# Minibinder designs against a Uma2 family endonuclease

The target is a Uma2 family endonuclease from a Deltaproteobacteria bacterium.

Target sequence: MSLPDASIFANEPIRRMTRAEYHRLGDAGFFGEEKVELLFGVVVEMTPIDQAHIHSTYLLRRLLERALGDRATVDSPTVLAASEISEPEPDLMVVPADAASWTEHPSSTYLVVEVARSSVSRDQGVKALLYGMSDVEEYWIVNHVDQVVEVYRDRDAGSWRTKTVHGRGERVGMLRFPDVEIAVSDVLPPRP

Starting binder sequence: SPIGFSDLPEDLTNEIIQLDKDFEKGKISKEEVYEGVEKLFKKFNATEEQRDYIRSFADRLMN

Predicted starting complex, target first:
Amino acid sequence: MSLPDASIFANEPIRRMTRAEYHRLGDAGFFGEEKVELLFGVVVEMTPIDQAHIHSTYLLRRLLERALGDRATVDSPTVLAASEISEPEPDLMVVPADAASWTEHPSSTYLVVEVARSSVSRDQGVKALLYGMSDVEEYWIVNHVDQVVEVYRDRDAGSWRTKTVHGRGERVGMLRFPDVEIAVSDVLPPRP
Amino acid sequence: SPIGFSDLPEDLTNEIIQLDKDFEKGKISKEEVYEGVEKLFKKFNATEEQRDYIRSFADRLMN
């Protein structure tokens, strides 16, 4: 017998795990080698990544680092202390240059980027909502399925008032540093 | 529309990425990256359009 879909709990009060509890479980080795993240108090399995994901992430990091210089730090892979009950692991983050910490994950960012193929629904859904409720100034999805970069701006309590979609032949600039532009064709995988 | 990195042959892109990784790790100089790129053009018989794109791409990574 297969397990029922978790949607059977849609009307049940769910006990949400805090980041502090999540860290205690992780420190105790509870998750082992599982790749997980904490989203609104729920431990969620991270989707597997492929070589195209690795290449897009690598190229984006390099291009952003060169364009930003010392003005900001590009972290990849990374962890965001988004709230008391959320600790997502975005593929890439741009944080203030002085945000370095040996002991704390950043809670404020200029840009979060998710590189997506099998995770597109999550990145457009729950993660977009999560980042829209967080101290995240701008959110990008490098969407391998649709071959575009989606740009979310002007967050308002879990919504993004501005969403634009950019294909090959277009450039995307950062909100915080408009001179930092990325050619979409530089960071997309081959067309199938 | 202009060609992008993923429009290049996969083997060529893998070697370009490897040159950049070697540069980032300090194994080769910026000059050696450009020299390596020129050798790859010959190895893969790269078209003029591919050569122009790759040189511009390398400039964005190195400068």
């Amino acid at each position: 017998m297969s397990l029922p879909d978790a949607s059977i709990f849609a009307n049940e009060p769910i006990r949400r795990m805090t980041r502090a509890e999540y860290h205690r479980l992780g420190d105790a080795g509870f998750f082992g080698e599982e790749k997980v993240e904490l989203l609104f108090g729920v431990v969620v399995e991270m989707t597997p990544i492929d070589q195209a994901h690795i290449h897009s992430t690598y190229l984006l990091r390099r291009l952003l680092e060169r364009a930003l210089g010392d003005r900001a730090t590009v972290d990849s892979p990374t962890v965001l202390a988004a709230s008391e009950i959320s600790e997502p692991e975005p593929d890439l983050m741009v944080v203030p240059a002085d945000a370095a910490s040996w002991t704390e994950h950043p809670s404020s960012t200029y840009l979060v980027v998710e590189v997506a193929r099998s995770s597109v629904s999550r990145d457009q859904g729950v993660k977009a909502l999560l980042y829209g409720m967080s101290d995240v100034e701008e959110y990008w999805i490098v969407n391998h399925v649709d071959q575009v970069v989606e740009v979310y701006r002007d967050r308002d309590a879990g919504s993004w008032r501005t969403k634009t979609v950019h294909g090959r032949g277009e450039r995307v600039g950062m909100l915080r540093f408009p001179d930092v532009e990325i050619a979409v064709s530089d960071v997309l995988p081959p067309r199938p | 529309s202009p060609i992008g990195f993923s429009d290049l042959p996969e083997d060529l892109t893998n070697e370009i990425i490897q040159l950049d990784k070697d540069f980032e790790k300090g194994k080769i100089s910026k000059e050696e990256v450009y020299e390596g790129v020129e050798k790859l053009f010959k190895k893969f018989n790269a078209t003029e359009e591919q050569r122009d794109y790759i040189r511009s791409f390398a400039d964005r990574l190195m400068n």

All structures and effects on binding are computed predictions, not measurements.

## Design 1: S6Y+E24N+F57T

The S6Y+E24N+F57T variant's predicted affinity sinks far below that of the parent sequence, meaning the best binder so far, which only an improvement replaces. In the parent, the binder's loop residue Ser6 hydrogen-bonds to target Arg168 and the backbone of Leu188 and Pro189. Binder Glu24, in helix 1, forms a salt bridge with target Arg61, and Phe57, in helix 3, rests against target Leu59 and Asp186. The variant has no reliable placement, so the loss cannot be traced to a particular swap.

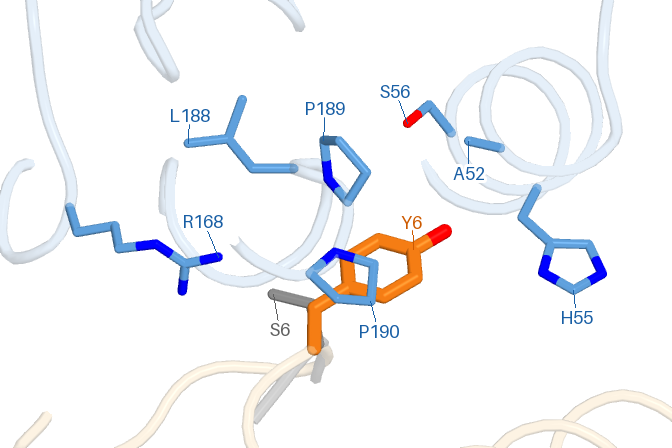
S6Y overlaid on the parent pose near target Ser56, Arg168 and Pro189, with the old side chain gray, the new one orange and target residues blue. Dashes in these pictures mark polar contacts in a single prediction; only those that persist from model to model count as bonds in the text.

## Design 2: E24K+L61I

Consider E24K+L61I: the pair is predicted to hurt binding badly, and its pose is uncertain. Lysine puts a positive charge where binder Glu24 paired with target Arg61. Isoleucine reshapes binder Leu61, a helix 3 residue lying against target Arg62 and Leu63. Charge repulsion and poorer packing are both plausible causes.

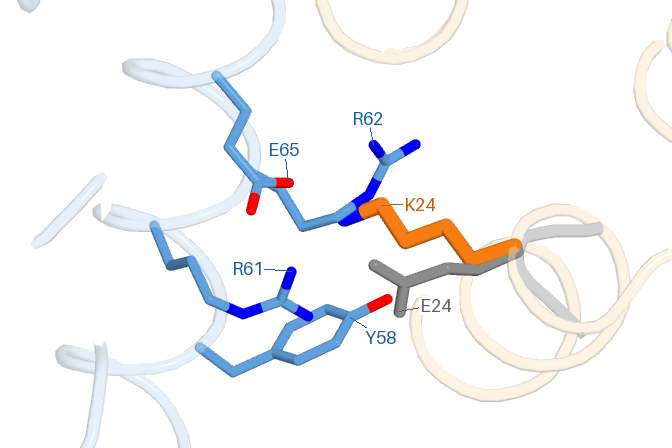
E24K overlaid on the parent pose, with target Tyr58, Arg61, Arg62 and Glu65.

## Design 3: S6Y+F57L

In terms of predicted binding, S6Y+F57L is an improvement and becomes the parent sequence. Binder Tyr6 gives up serine's hydrogen bonds but packs against target His55 and the stretch from Val187 to Pro190, and hydrogen-bonds to Ser56. Binder Leu57 only grazes target Leu63 and Asp186. The broader contact at position 6 may explain the gain, although neither swap is tested alone. Since tyrosine is tolerated here, E24N or F57T is the likelier problem in design 1.

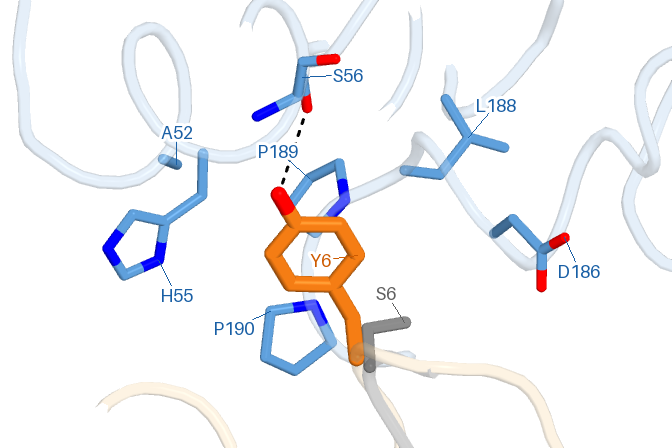
S6Y with target His55, Ser56, Leu188, Pro189 and Pro190.

## Design 4: D7N+K21Q+F23Q

D7N+K21Q+F23Q in the binder greatly weakens predicted binding, leaving no dependable pose. In the parent, the binder's loop residue Asp7 forms salt bridges with target Arg168 and Arg191, which neutral asparagine cannot do. In binder helix 1, Lys21 lies against target Tyr58, while Phe23 only brushes Arg62. The lost negative charge is a reasonable suspect, but the other swaps may contribute.

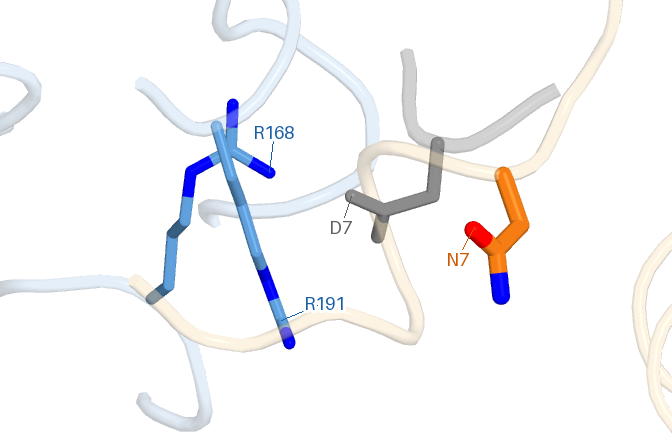
D7N overlaid on the parent pose, with target Arg168 and Arg191.

## Design 5: I3L+E24R

Under I3L+E24R, binding is expected to be much worse. Binder position 3, in the loop, makes only glancing contact as either isoleucine or leucine. Binder Arg24 loses the salt bridge to target Arg61 and sits against the like-charged Arg62, and the backbone hydrogen bond between binder Lys21 and target Tyr58 disappears. These changes suggest that the arginine-rich face of this target helix disfavors a positive partner.

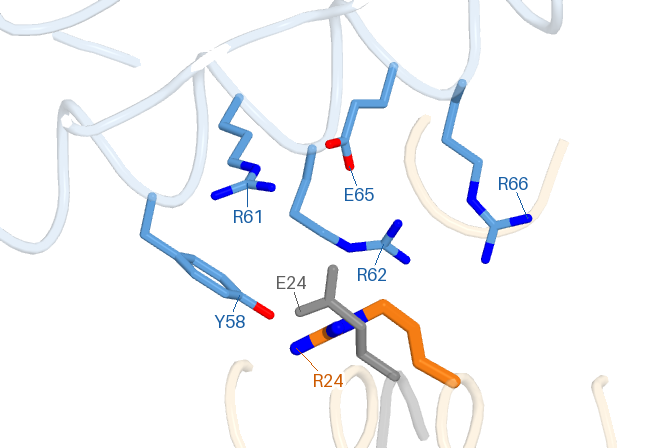
E24R with target Tyr58, Arg61, Arg62, Glu65 and Arg66.

## Design 6: L57E+L61K

The L57E+L61K variant's computed affinity falls far below the parent's, and its position on the target is unresolved. Both swaps put charges in place of helix 3 leucines near target Leu63. Binder Glu57 would also approach target Asp186, and Lys61 would approach Arg62 and Arg66. Lost hydrophobic contact and like-charge repulsion could each be responsible.

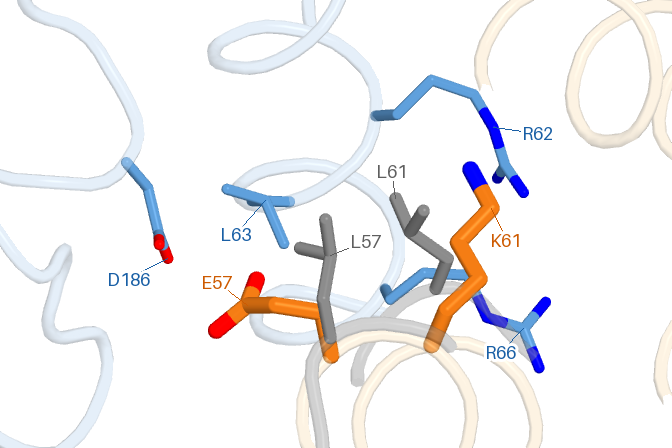
L57E and L61K overlaid on the parent pose, with target Arg62, Leu63, Arg66 and Asp186.

## Design 7: Y6S+K30S

Next is Y6S+K30S, which is predicted to help binding and is carried forward. The binder's restored Ser6 hydrogen-bonds to the backbone of target Leu188 and touches Pro189 and Pro190. In binder helix 2, Lys30 had been close to the like-charged target Arg66, whereas Ser30 makes no lasting contact. The binder loop also adjusts: Pro2 engages target Arg168, and Phe5 trades Ser185 and Asp186 for His55.

Relief of repulsion may account for the gain, though K30S is not isolated. Tyr6 is evidently dispensable, so F57L may have mattered in design 3 more than its sparse contacts suggest.

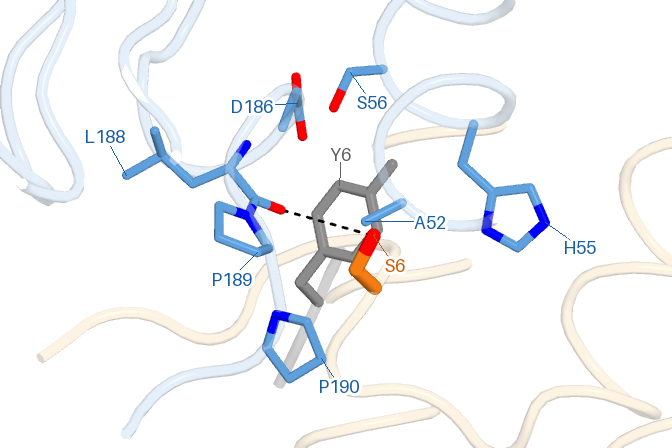
Y6S with target His55, Ser56, Leu188, Pro189 and Pro190.

## Design 8: S6M+T13I+N14H

For modelled binding, S6M+T13I+N14H is a step forward, and it becomes the parent sequence. Binder Met6 packs against target Ala52, His55, Ser56 and the Val187 to Pro190 stretch, a largely nonpolar pocket that should suit a flexible hydrophobic side chain. In binder helix 1, Ile13 keeps threonine's contact with target His55, and His14, like asparagine, only skims Gln51 and His55. Binder Glu10 gains a hydrogen bond to His55, while Phe5 loses contact with it. Met6 changes the contacts most, but the credit belongs to the swaps together.

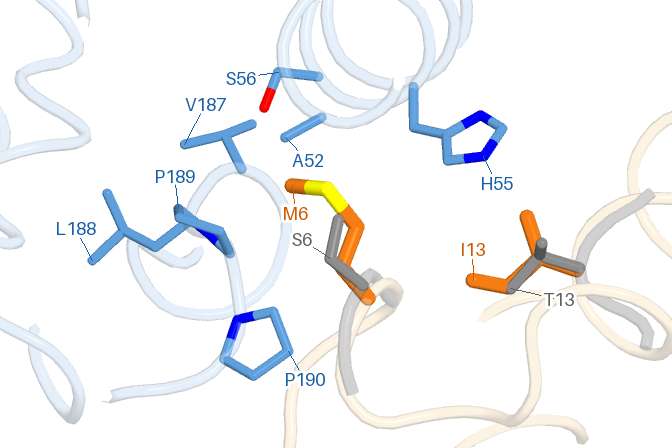
S6M and T13I with target Ala52, His55, Ser56 and Val187 to Pro190.

## Design 9: G4A+E24K+M62T

G4A+E24K+M62T sharply weakens computed binding, and the binder adopts a different pose. Binder Glu24 had formed salt bridges with target Arg61 and Arg62, whereas Lys24 merely grazes Glu33. Binder Thr62, in helix 3, lacks methionine's backbone hydrogen bond to target Arg66, and Ala4, in the loop, loses glycine's faint contacts. The charge reversal may drive the move, as it also features in design 2.

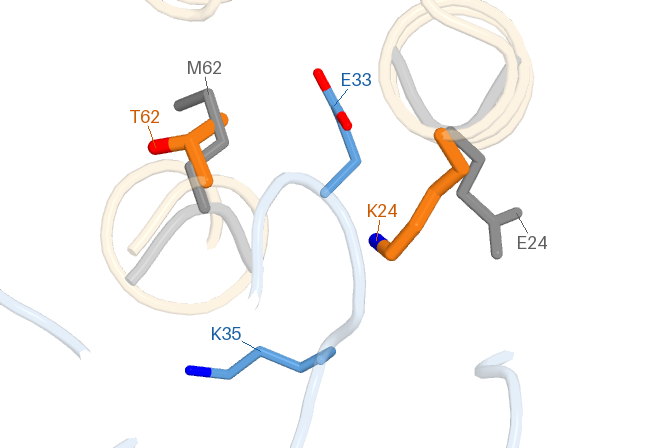
E24K and M62T, with the old binder overlaid on the new pose and target Glu33 and Lys35 drawn.

## Design 10: F5N+E10Q+I17R

Under F5N+E10Q+I17R, predicted binding is far worse, with no trustworthy pose. In the parent, binder Phe5 covers target Leu59, Ile17 in helix 1 meets Tyr58, and Glu10 hydrogen-bonds to Gln51 and His55. Glutamine could still form hydrogen bonds, so replacing the hydrophobic side chains with polar or charged ones seems the greater disruption.

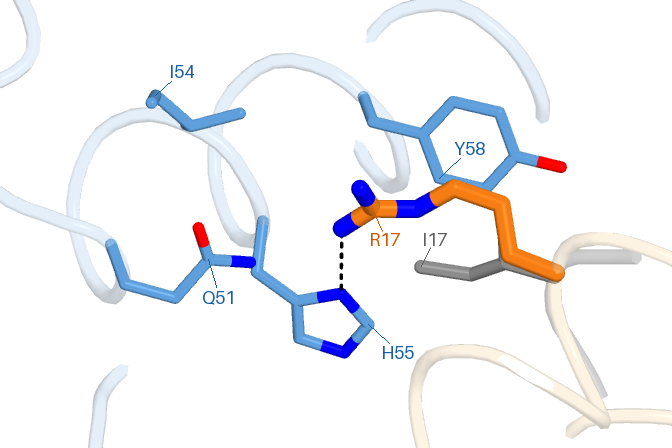
I17R with target Gln51, Ile54, His55 and Tyr58.

## Design 11: E10V+D20E

The E10V+D20E variant's expected affinity drops well below the parent's, and it cannot be placed with confidence. Valine removes the binder side chain that hydrogen-bonds to target Gln51 and His55. Binder Asp20, in helix 1, hydrogen-bonds to target Tyr58 and pairs with Arg62. Glutamate keeps that charge, but its extra length may spoil the geometry.

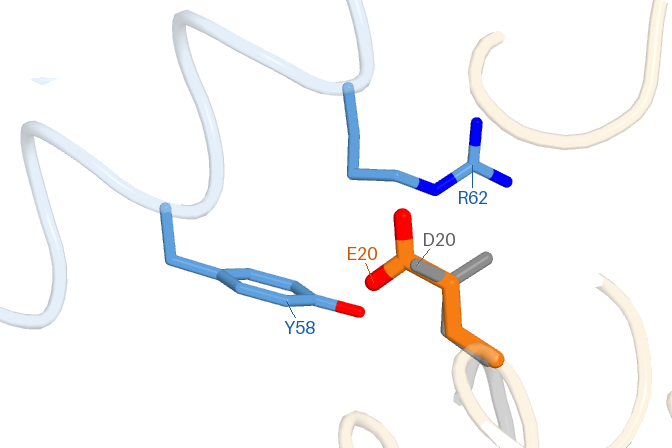
D20E overlaid on the parent pose, with target Tyr58 and Arg62.

## Design 12: E24F+L57A+M62K

Take E24F+L57A+M62K, which is predicted to harm binding severely and yields no settled pose. Binder Phe24 cannot form salt bridges with target Arg61 and Arg62. Ala57 is probably too small to reach target Leu59, which the parent's Leu57 now contacts, and Lys62 adds positive charge near target Arg66. Any of these could contribute.

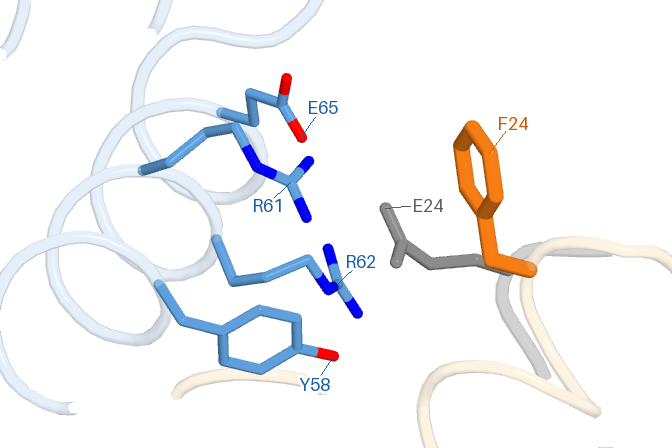
E24F overlaid on the parent pose, with target Tyr58, Arg61, Arg62 and Glu65.

## Design 13: E10R+L57V

In predicted binding, E10R+L57V is a large step backward, and the modelled placement is unreliable. Arginine reverses the charge of binder Glu10 and lengthens the side chain facing target Gln51 and His55. Binder Val57 remains hydrophobic, but is shorter than leucine and less suited to a helix, so it may cover target Leu59 poorly.

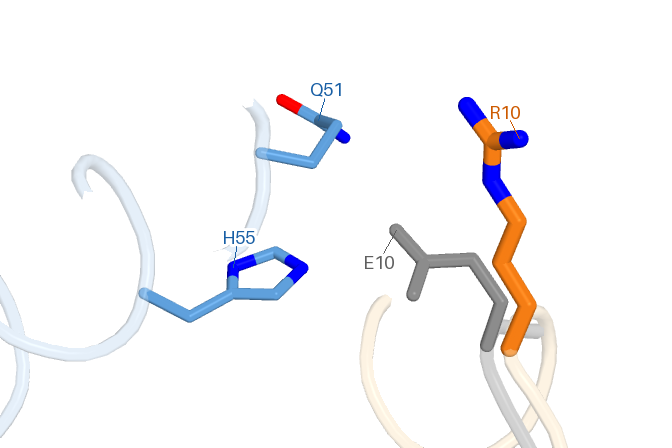
E10R overlaid on the parent pose, with target Gln51 and His55.

## Design 14: E10R+K21F

E10R+K21F in the binder weakens predicted binding. Binder Arg10 loses glutamate's hydrogen bonds and only brushes target Gln51. Binder Phe21, despite its aromatic ring, makes less contact with target Tyr58 than lysine did. The loss is milder than in design 13, which shares E10R, suggesting that L57V added to the damage there.

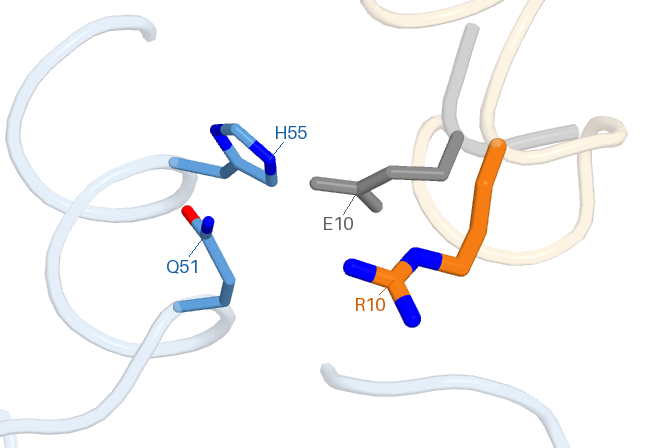
E10R with target Gln51 and His55.

## Design 15: F5Y+E24D

Under F5Y+E24D, modelled binding is much worse. Binder Tyr5 keeps the contact with target Leu59 and also touches Asp186. Binder Asp24 retains the salt bridge to target Arg62 but not to Arg61, and binder Leu61 loses its backbone hydrogen bond to Arg62. Glutamate's reach may therefore matter as well as its charge, although these modest changes do not fully explain so large a loss.

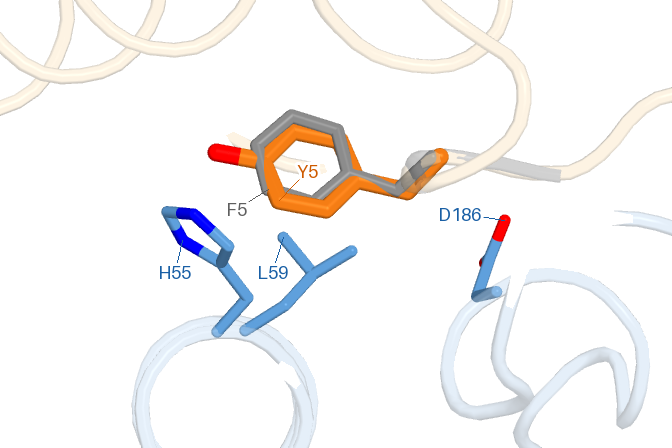
F5Y with target His55, Leu59 and Asp186.

## Design 16: I13T+L61M

The I13T+L61M variant's predicted affinity lies far below the parent's, and its pose is in doubt. Binder Leu61 had nestled against target Leu59, Arg62 and Leu63, with its backbone hydrogen-bonded to Arg62 and Arg66. Binder Thr13 contacted target His55 in an earlier parent, so suspicion falls more on the unbranched Met61, though it is not tested alone.

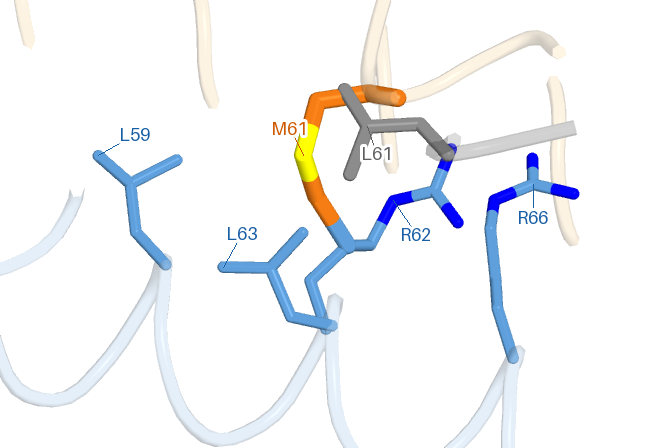
L61M with target Leu59, Arg62, Leu63 and Arg66.

## Design 17: D7E+E10L+L61E

Consider D7E+E10L+L61E: it is expected to hurt binding greatly, and no convincing pose emerges. Binder Glu7 lengthens the side chain paired with target Arg168, and Leu10 cannot reproduce the hydrogen bonds to Gln51 and His55. Binder Glu61 might complement the nearby target arginines, but would also press a charge against Leu59 and Leu63.

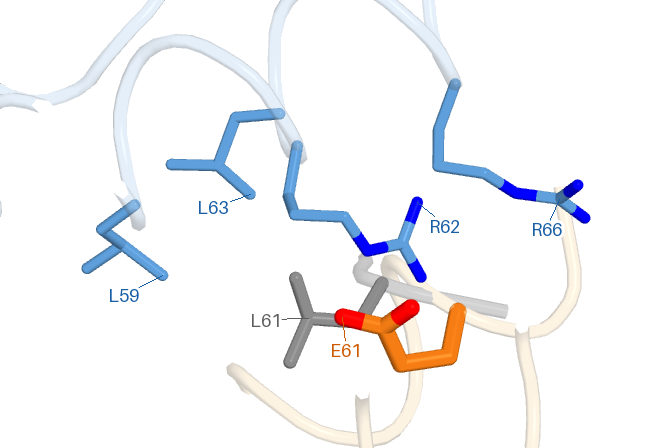
L61E overlaid on the parent pose, with target Leu59, Arg62, Leu63 and Arg66.

## The resulting binder

Design 8 is the best overall, differing from the start by S6M+T13I+N14H+K30S+F57L. Its predicted binding is far better than the starting binder's, and its interface is modelled with confidence.

Final sequence: SPIGFMDLPEDLIHEIIQLDKDFEKGKISSEEVYEGVEKLFKKFNATEEQRDYIRSLADRLMN

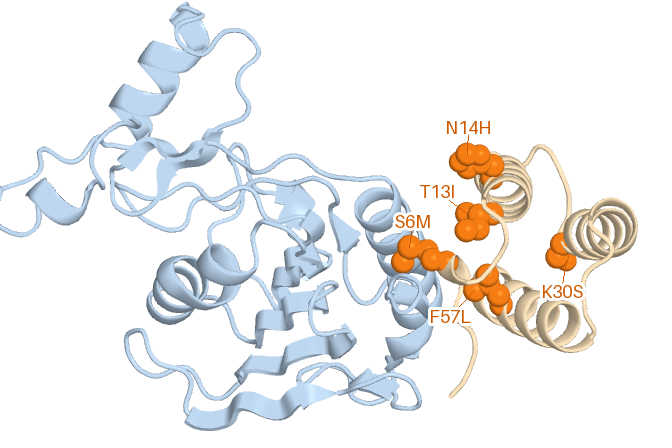
The final complex, with the target pale blue, the binder pale orange and side chains that differ from the start as orange spheres.

## What the predictions favor

Because the swaps come in groups, preferences at single positions are inferences. The predictions favor hydrophobic cover of the target helix carrying His55, Tyr58, Leu59 and Leu63, supplied by binder Phe5, Ile13, Ile17, Leu57 and Leu61. Binder Met6 fills the adjoining pocket beside target Val187 to Pro190, where serine and tyrosine are also tolerated. Binder position 57 appears to need a large hydrophobic side chain, and position 61 leucine specifically.

Around this core, the predictions favor acidic binder residues of the right length: Asp7 for target Arg168, Glu10 for Gln51 and His55, Asp20 for Tyr58 and Arg62, and Glu24 for Arg61 and Arg62. Binder Lys21 packs against target Tyr58. Binder Tyr53 and Arg60, never varied, provide a hydrogen bond and a salt bridge to target Asp186.

The changes to avoid are positive charge facing target Arg61, Arg62 or Arg66, small or polar residues over Leu59 and Leu63, and loss of the binder's acidic contacts. Even conservative swaps warrant caution, since every design that alters binder Glu10, Glu24 or Leu61 is predicted to bind worse than its parent.